The target is the bacterial molecular chaperone TorD.

Target sequence: MAISTDTLLCLQSIANVLHKVLLDLPTAELVEHFTLSDIATQWPRLTHRQRESMALNKLSDYLKHWDGSREQLIALQLDYGQLFNGPGTPVAPPWGSVYQSASGLLNGSSTQDLLTFYQQHGLQIHFDRNEPVDHLGLICVVIAYLLDKMATDNREQYSPILQRLLTDHVQPWVQRCLSLAEEHAQTGYYLGLSLLASEYFRYLQAVSNELDDSDA

Starting minibinder: MSDSELLKRLFLFQIILVIISKREAASGDEGHIAAYKENKRQLDVIEARAKAKGIDISASLEYKNKPL

The predicted pose of the binder on its target:
């Protein structure tokens, strides 16, 4: 059974949302759009697991009580910082090298492996951020690009590249990162979104494996 | 989920991304301008697919025009 073009475009749109949520400090404008659009009800069910349902309920409950106050925004930004970006040492650092070396440092050998992979496949996407390329939010940009090319250009050329990216450069660490975020989140916003991201990467890995098997 | 529901939901997601990136691009930053253009291109692709399938996206279009 082939994955539909519309499903690929849906997965691309989710990757773009996760890019924004993981890389950027939250803004009142973004949260207001999530609230007004009722994003928690509109979020596509991918895995259909109880964790996915719980994630949507947590996000929905948070957004229903969002009042746009300065106090709520500060609390949300503090949760983002303590989880992902600091100040201080984040509890769920969103860089692959942190989980893939004994030192736990940025820019380790796994970061170089990812750079080499990008060069080999023409994925030298220029980011307007001074972040290591293995930041999960930046990897989401590459995922969105590959999904777009699969949906609108050449599925057979790009599906093996996506499968290799996920298997070699994301799967070894992403669930550990997202599990820490789930465990330590202080808001239903990041609890819900961390669980949804975990389910997204689980589903995306399964999709990539099915597409690769079809190409074999 | 039906193709109709799927396309409506991804259209809504993409509208949010376009709105946000358009405002960020107003700064004149080249990176933000490029992100806006790409988000808009993706929105146009999704819109064209919905229209070709006869899928009603009018509620999502009304959202696009709402003020905050």
């Amino acid at each position: 059974m082939a994955i539909s073009t519309d499903t690929l475009l849906c997965l691309q749109s989710i990757a773009n949302v996760l890019h924004k949520v993981l890389l950027d400090l939250p803004t009142a404008e973004l949260v207001e759009h999530f609230t007004l659009s009722d994003i928690a009800t509109q979020w596509p069910r991918l895995t259909h697991r109880q964790r996915e349902s719980m994630a949507l309920n947590k996000l929905s409950d948070y957004l229903k009580h969002w009042d746009g106050s300065r106090e709520q925004l500060i609390a949300l930004q503090l949760d983002y910082g303590q989880l992902f970006n600091g100040p201080g040492t984040p509890v769920a650092p969103p860089w692959g090298s942190v989980y893939q070396s004994a030192s736990g440092l940025l820019n380790g050998s796994s970061t170089q492996d990812l750079l080499t992979f990008y060069q080999q496949h023409g994925l030298q996407i220029h980011f307007d951020r001074n972040e290591p390329v293995d930041h999960l939010g930046l990897i989401c940009v590459v995922i969105a690009y590959l999904l777009d090319k699969m949906a609108t250009d050449n599925r057979e050329q790009y599906s093996p590249i996506l499968q290799r990216l996920l298997t070699d450069h994301v799967q070894p660490w992403v669930q550990r990162c997202l599990s820490l975020a789930e465990e330590h989140a202080q808001t239903g916003y990041y609890l819900g979104l961390s669980l949804l991201a975990s389910e997204y990467f689980r589903y995306l890995q399964a999709v990539s494996n099915e597409l690769d098997d079809s190409d074999a | 989920m039906s193709d109709s529901e799927l396309l409506k939901r991804l259209f809504l997601f993409q509208i949010i991304l376009v709105i946000i990136s358009k405002r960020e691009a107003a700064s004149g930053d080249e990176g933000h301008i490029a992100a806006y253009k790409e988000n808009k291109r993706q929105l146009d692709v999704i819109e064209a697919r919905a229209k070709a399938k006869g899928i009603d996206i009018s509620a999502s279009l009304e959202y696009k025009n709402k003020p905050l």

Every structure and binding outcome here is a computational prediction, and none has been measured in an experiment.

What happens when the binder's Leu6, which rests against the target's Asp6 and Cys10 from helix 1, takes the edit Leu6Asn? This is predicted to impair binding, so the starting design remains the parent sequence, the one on which the next candidate is built. Asn6 keeps the contact with Asp6 and hydrogen-bonds to target Thr7, but leaves Cys10. The polar bond probably does not repay the lost hydrophobic contact.

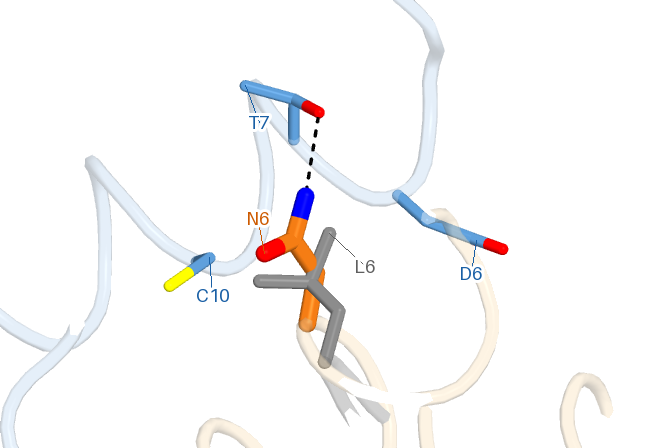
Leu6Asn, with the old side chain in gray, the new one in orange, and target Asp6, Thr7 and Cys10 in blue. Each close-up shows one of several predicted models, with close polar atoms joined by dashes; the description keeps to bonds found in a majority of the models.

The binder ends in a loop, where Leu68 touches target Glu29, Glu32 and His33. Does Leu68Ile matter? Predicted binding stays about the same, and the edit is set aside. Ile68 keeps His33 and trades the glutamates for target Leu36, which suggests that this tail can settle in comparable ways.

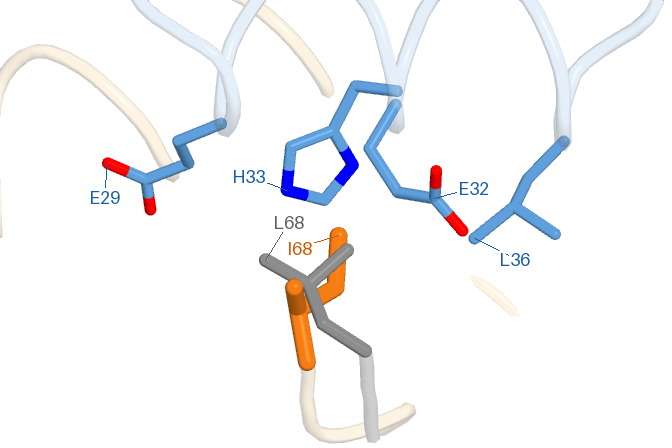
Leu68Ile beside target Glu29, Glu32, His33 and Leu36.

What does an aromatic ring do at binder Leu17, which meets target Asn16 and Val17 from helix 1? Leu17Phe leaves predicted binding essentially unchanged, and the parent sequence stands. The ring keeps both neighbors and reaches target Lys20, but binder Phe13 loses touch with target Ile14 and Val17, so gains and losses may cancel.

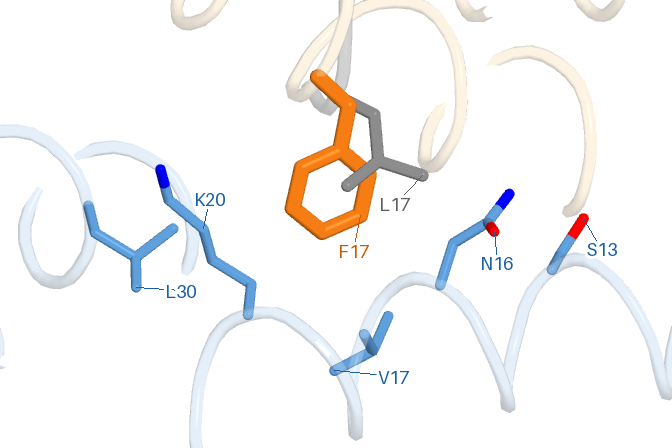
Leu17Phe among target Ser13, Asn16, Val17, Lys20 and Leu30.

Phe13 itself, on the same helix, nestles among target Ile14, Val17, Ile39, Gln42, Trp43 and Pro44. How does Phe13Lys fare? It is predicted to diminish binding sharply and is dropped. The candidate cannot be placed reliably on the target, so its contacts are unknown. A likely cause is the cost of putting a charge into a largely hydrophobic pocket.

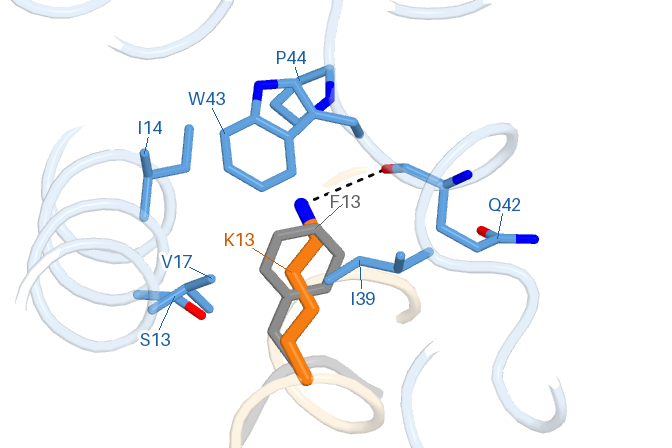
Phe13Lys with target Ser13, Ile14, Val17, Ile39, Gln42, Trp43 and Pro44.

One turn along, binder Ile16 leans on target His33. What should we expect of Ile16Tyr? The edit is predicted to impair binding severely, and isoleucine stays. No dependable bound arrangement emerges, so we can only suspect that the long phenol ring is too bulky for this spot.

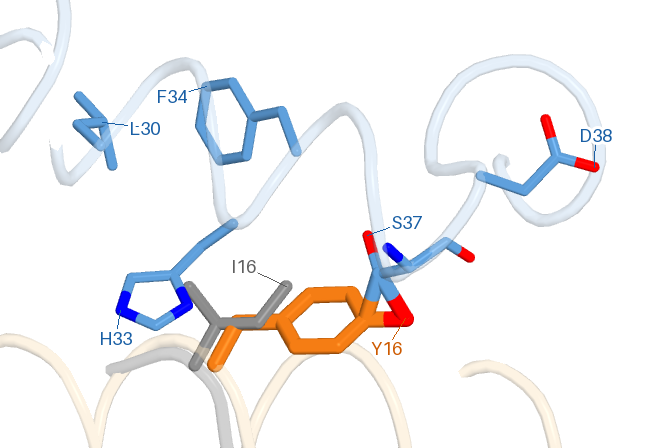
Ile16Tyr near target Leu30, His33, Phe34, Ser37 and Asp38.

On helix 2, binder Arg41 forms a salt bridge with target Asp148. What follows from Arg41His? Binding is predicted to diminish greatly, so arginine is retained. His41 has no lasting contact with the target. Histidine is shorter and mostly uncharged at neutral pH, and presumably lacks both the reach and the charge that the pairing needs.

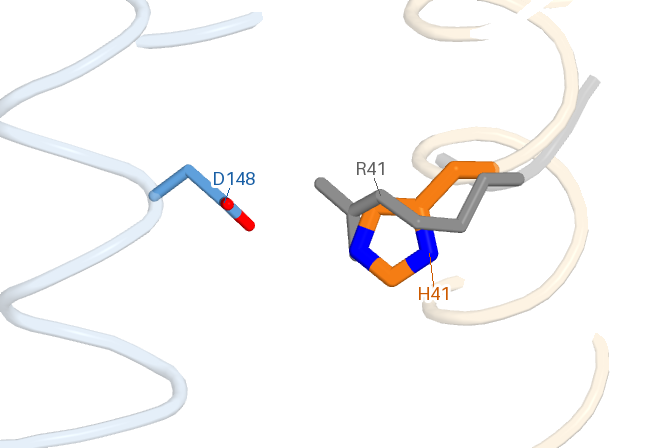
Arg41His and target Asp148.

Back at binder Ile16, next to target His33, how does the same-sized Ile16Leu compare with the parent sequence? This candidate is predicted to impair binding and is not kept. Leu16 touches target His33 and Phe34, but binder Ile20 parts from target Glu29, and binder Tyr63 loses its hydrogen bond to the backbone of His33. Taken with the tyrosine result, this suggests that shape matters here as well as size.

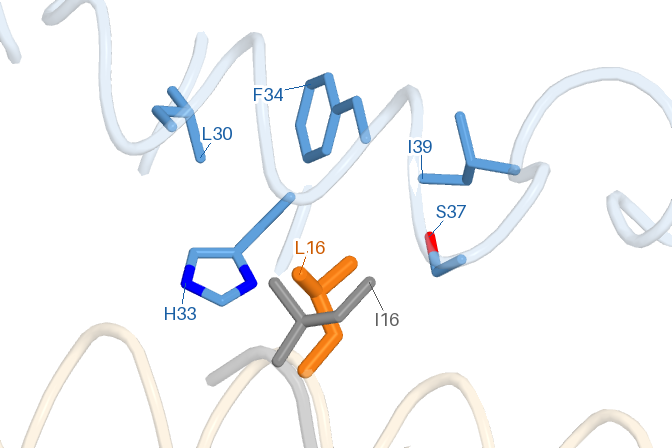
Ile16Leu amid target Leu30, His33, Phe34, Ser37 and Ile39.

Binder Glu24, on helix 1, makes a salt bridge to target Lys20 while lying near the negative charge of target Asp24. What comes of shortening it through Glu24Asp? The edit is predicted to diminish binding, and glutamate stays. Both the bridge and the like-charge neighbor persist, so the local contacts do not explain the result. Shifts elsewhere may contribute, including binder Tyr63 losing target Ser37 and the backbone of His33.

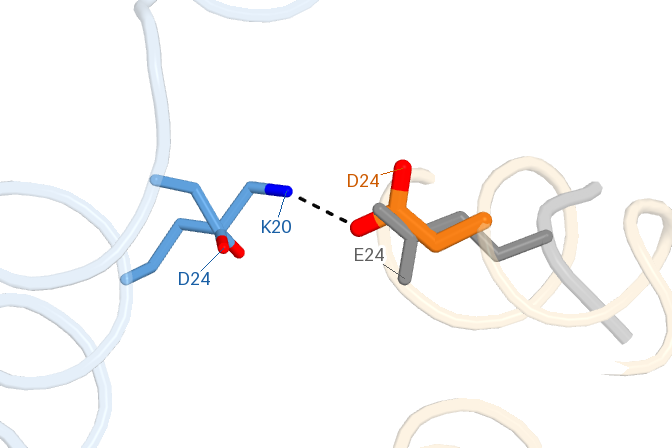
Glu24Asp next to the target's Lys20 and Asp24.

Like charges also meet where Asp29, in a binder loop, approaches target Asp128. Does Asp29Gln make a difference? Predicted binding hardly moves, and the parent sequence is unchanged. Gln29 removes the charge but finds no steady partner, so the repulsion is probably mild to begin with.

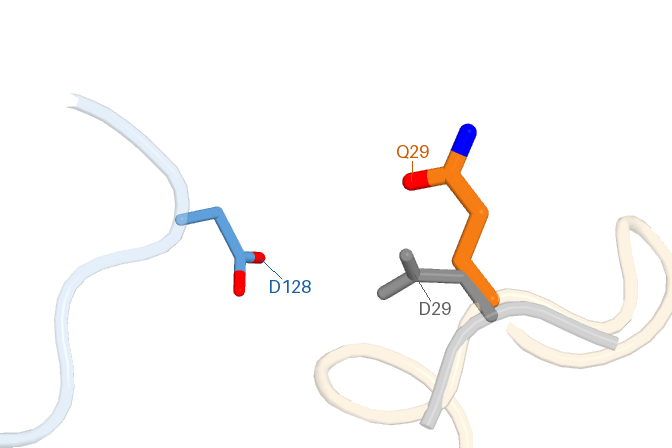
Asp29Gln and target Asp128.

And if the same Asp29, near target Asp128, turns hydrophobic through Asp29Leu? Binding is again predicted to hold level, and the edit is left behind. Leu29 only grazes Asp128. With acidic, polar and nonpolar side chains faring alike, this position seems peripheral to the interface.

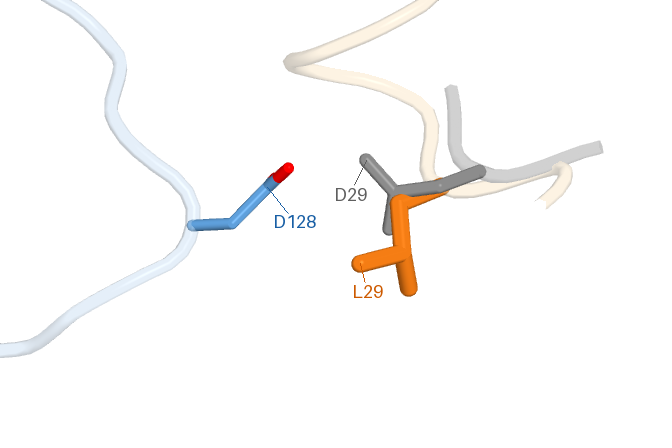
Asp29Leu and target Asp128.

Binder Pro67, on helix 3, has no consistent contact with the target. What does Pro67Tyr do? It is predicted to improve binding, and this candidate becomes the parent sequence. Tyr67 lies against target His33 and Leu36, while binder Leu68 gives up target Glu29, Glu32 and His33. A broad ring held on a helix plausibly covers this patch better than a leucine at the chain's end.

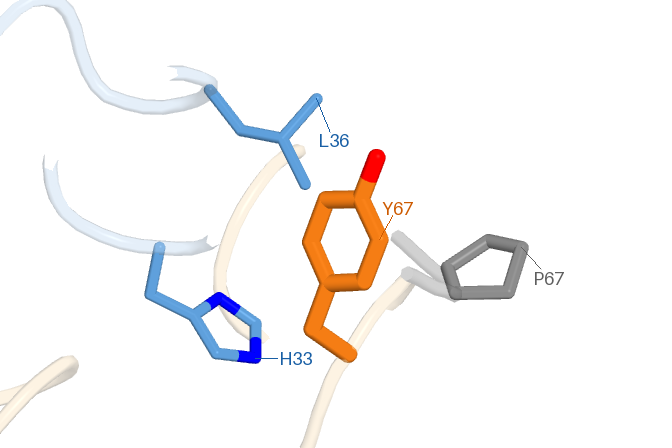
Pro67Tyr with target His33 and Leu36, the old binder superimposed on the new pose.

With Tyr67 in place, binder Leu17 still contacts target Asn16 and Val17. What is the effect of moving its branch point with Leu17Ile? The edit is predicted to boost binding and is carried forward. Ile17 has the same partners, but binder Gln14 switches its hydrogen bond from target Ser13 to Asn16, and binder Gln42 settles against target Gln12. Isoleucine's shape may let the surrounding residues seat better.

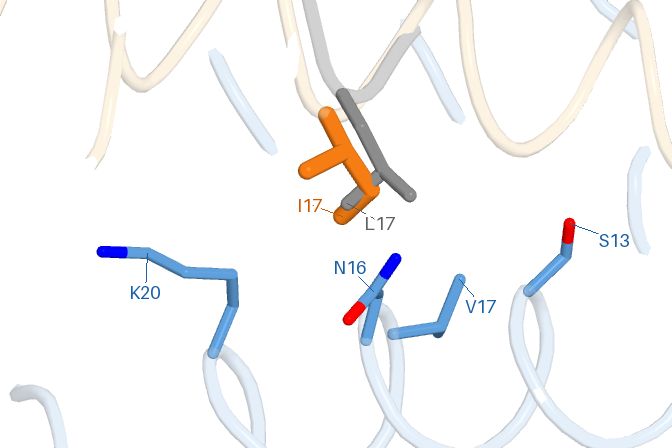
Leu17Ile among target Ser13, Asn16, Val17 and Lys20.

How about Leu12Phe, at a leucine of binder helix 1 that touches target Ser37? This is predicted to impair binding heavily, so leucine remains. Phe12 leaves Ser37 and rests on target Gln42. The ring may not fit where leucine does, although so small a change in contacts hardly accounts for so large a loss.

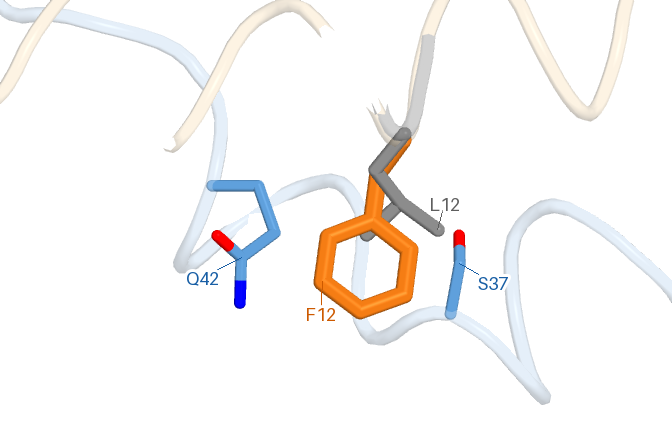
Leu12Phe beside target Ser37 and Gln42.

Binder Arg23, late in helix 1, lies along target Glu29 and forms a salt bridge with it. Can the target tell the difference after Arg23Lys? The prediction is for about equal binding, and the parent sequence keeps arginine. Lys23 preserves both the packing and the bridge, so a long, positive side chain of either kind appears sufficient.

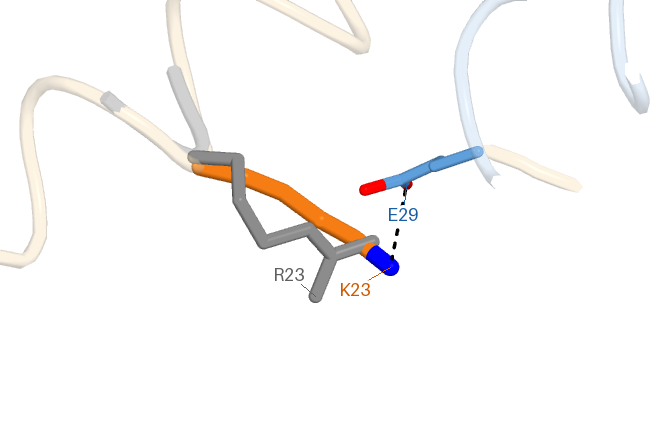
Arg23Lys and target Glu29.

Binder position 17 now holds isoleucine against target Asn16 and Val17. How does Ile17Phe fare in this setting? It is predicted to diminish binding steeply and is discarded. Phe17 again adds target Lys20 while binder Phe13 loses target Ile14. This time, hydrogen bonds from binder Gln14 to target Asn16 and from binder Gln42 to target Gln12 also vanish. The ring's earlier tie was with leucine, in a different parent sequence; here it probably disturbs the better fit around isoleucine.

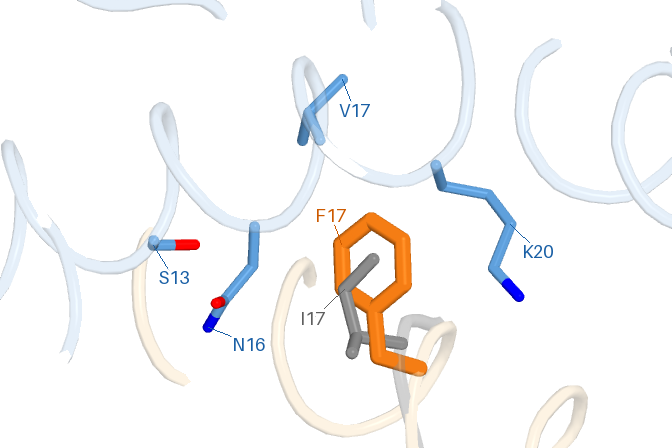
Ile17Phe among target Ser13, Asn16, Val17 and Lys20.

Binder Leu10, on helix 1, touches target Leu9 and Cys10, and its backbone hydrogen-bonds to target Ser13. What if Leu10Gly removes the side chain? The edit is predicted to improve binding and joins the parent sequence. Gly10 keeps only the backbone bond, while binder Asp3 gains a hydrogen bond to target Ser4, and binder Leu6 shifts from target Asp6 to Thr7. Glycine usually costs helix stability, but here the freed space may let the helix settle more comfortably on the target.

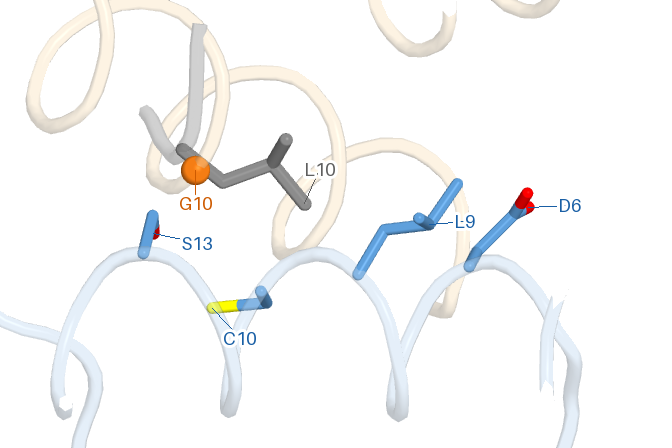
Leu10Gly with target Asp6, Leu9, Cys10 and Ser13.

Binder Leu6 now sits against target Thr7, Cys10 and Pro44. Where does Leu6Ile lead? No real change in binding is predicted, and leucine stays. Ile6 holds Thr7 and Cys10 and exchanges Pro44 for target Asp6. Unlike asparagine, both aliphatic residues cover Cys10, which may be what this position requires.

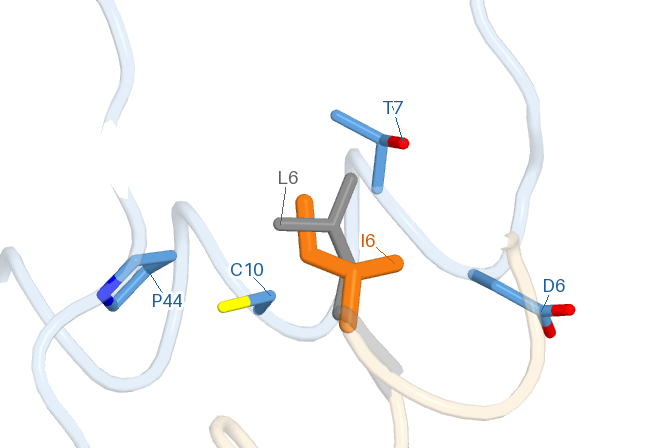
Leu6Ile near target Asp6, Thr7, Cys10 and Pro44.

Its neighbor on helix 1, Leu7, contacts target Asp6 and Leu9. What does a positive charge bring in Leu7Lys? The candidate is predicted to impair binding and is not adopted. Lys7 forms a salt bridge with Asp6 but loses Leu9, while binder Asp3 packs less closely on the target and binder Leu6 lets go of target Pro44. The ion pair seems to be worth less than the packing it displaces.

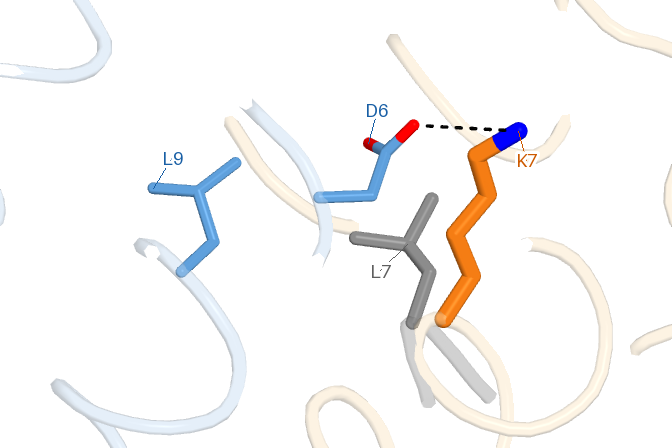
Leu7Lys beside target Asp6 and Leu9.

The best design combines Leu10Gly, Leu17Ile and Pro67Tyr. Together they are predicted to boost binding greatly over the start, and the interface is modelled with confidence.

Final sequence: MSDSELLKRGFLFQIIIVIISKREAASGDEGHIAAYKENKRQLDVIEARAKAKGIDISASLEYKNKYL

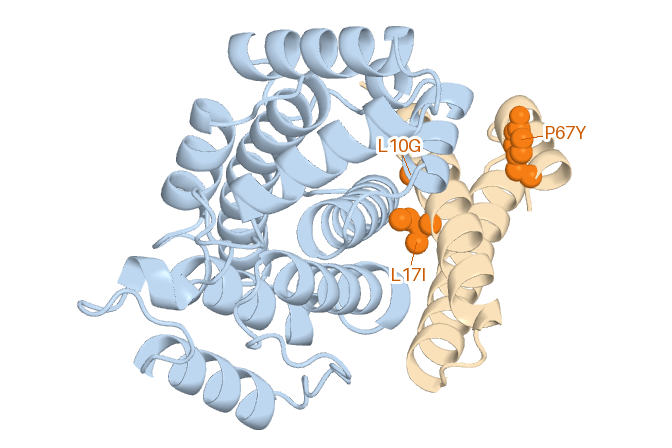
The final complex, with the target in pale blue, the binder in pale orange, and the edits Leu10Gly, Leu17Ile and Pro67Tyr as orange spheres.

What, then, does TorD want from a binder? The predictions favor a largely hydrophobic face on helix 1, centered on Phe13 in the pocket lined by target Ile14, Val17, Ile39 and Trp43. Around it they favor aliphatic side chains of particular shapes: isoleucine at binder positions 16 and 17, leucine at 7 and 12, and either at 6. At position 10 they prefer glycine to leucine. On helix 3, they favor a tyrosine at 67, joining binder Tyr63 over target His33 and Leu36.

Among the binder's charged residues, the predictions favor length: arginine at 41 for target Asp148, glutamate at 24 for target Lys20, and arginine or lysine at 23 for target Glu29. Binder loop positions 29 and 68 appear indifferent to the edits tried. The predictions argue against polar or charged replacements at binder positions 6, 7 and 13, against aromatic rings in place of Leu12, Ile16 or Ile17, and against shortening Glu24 or Arg41.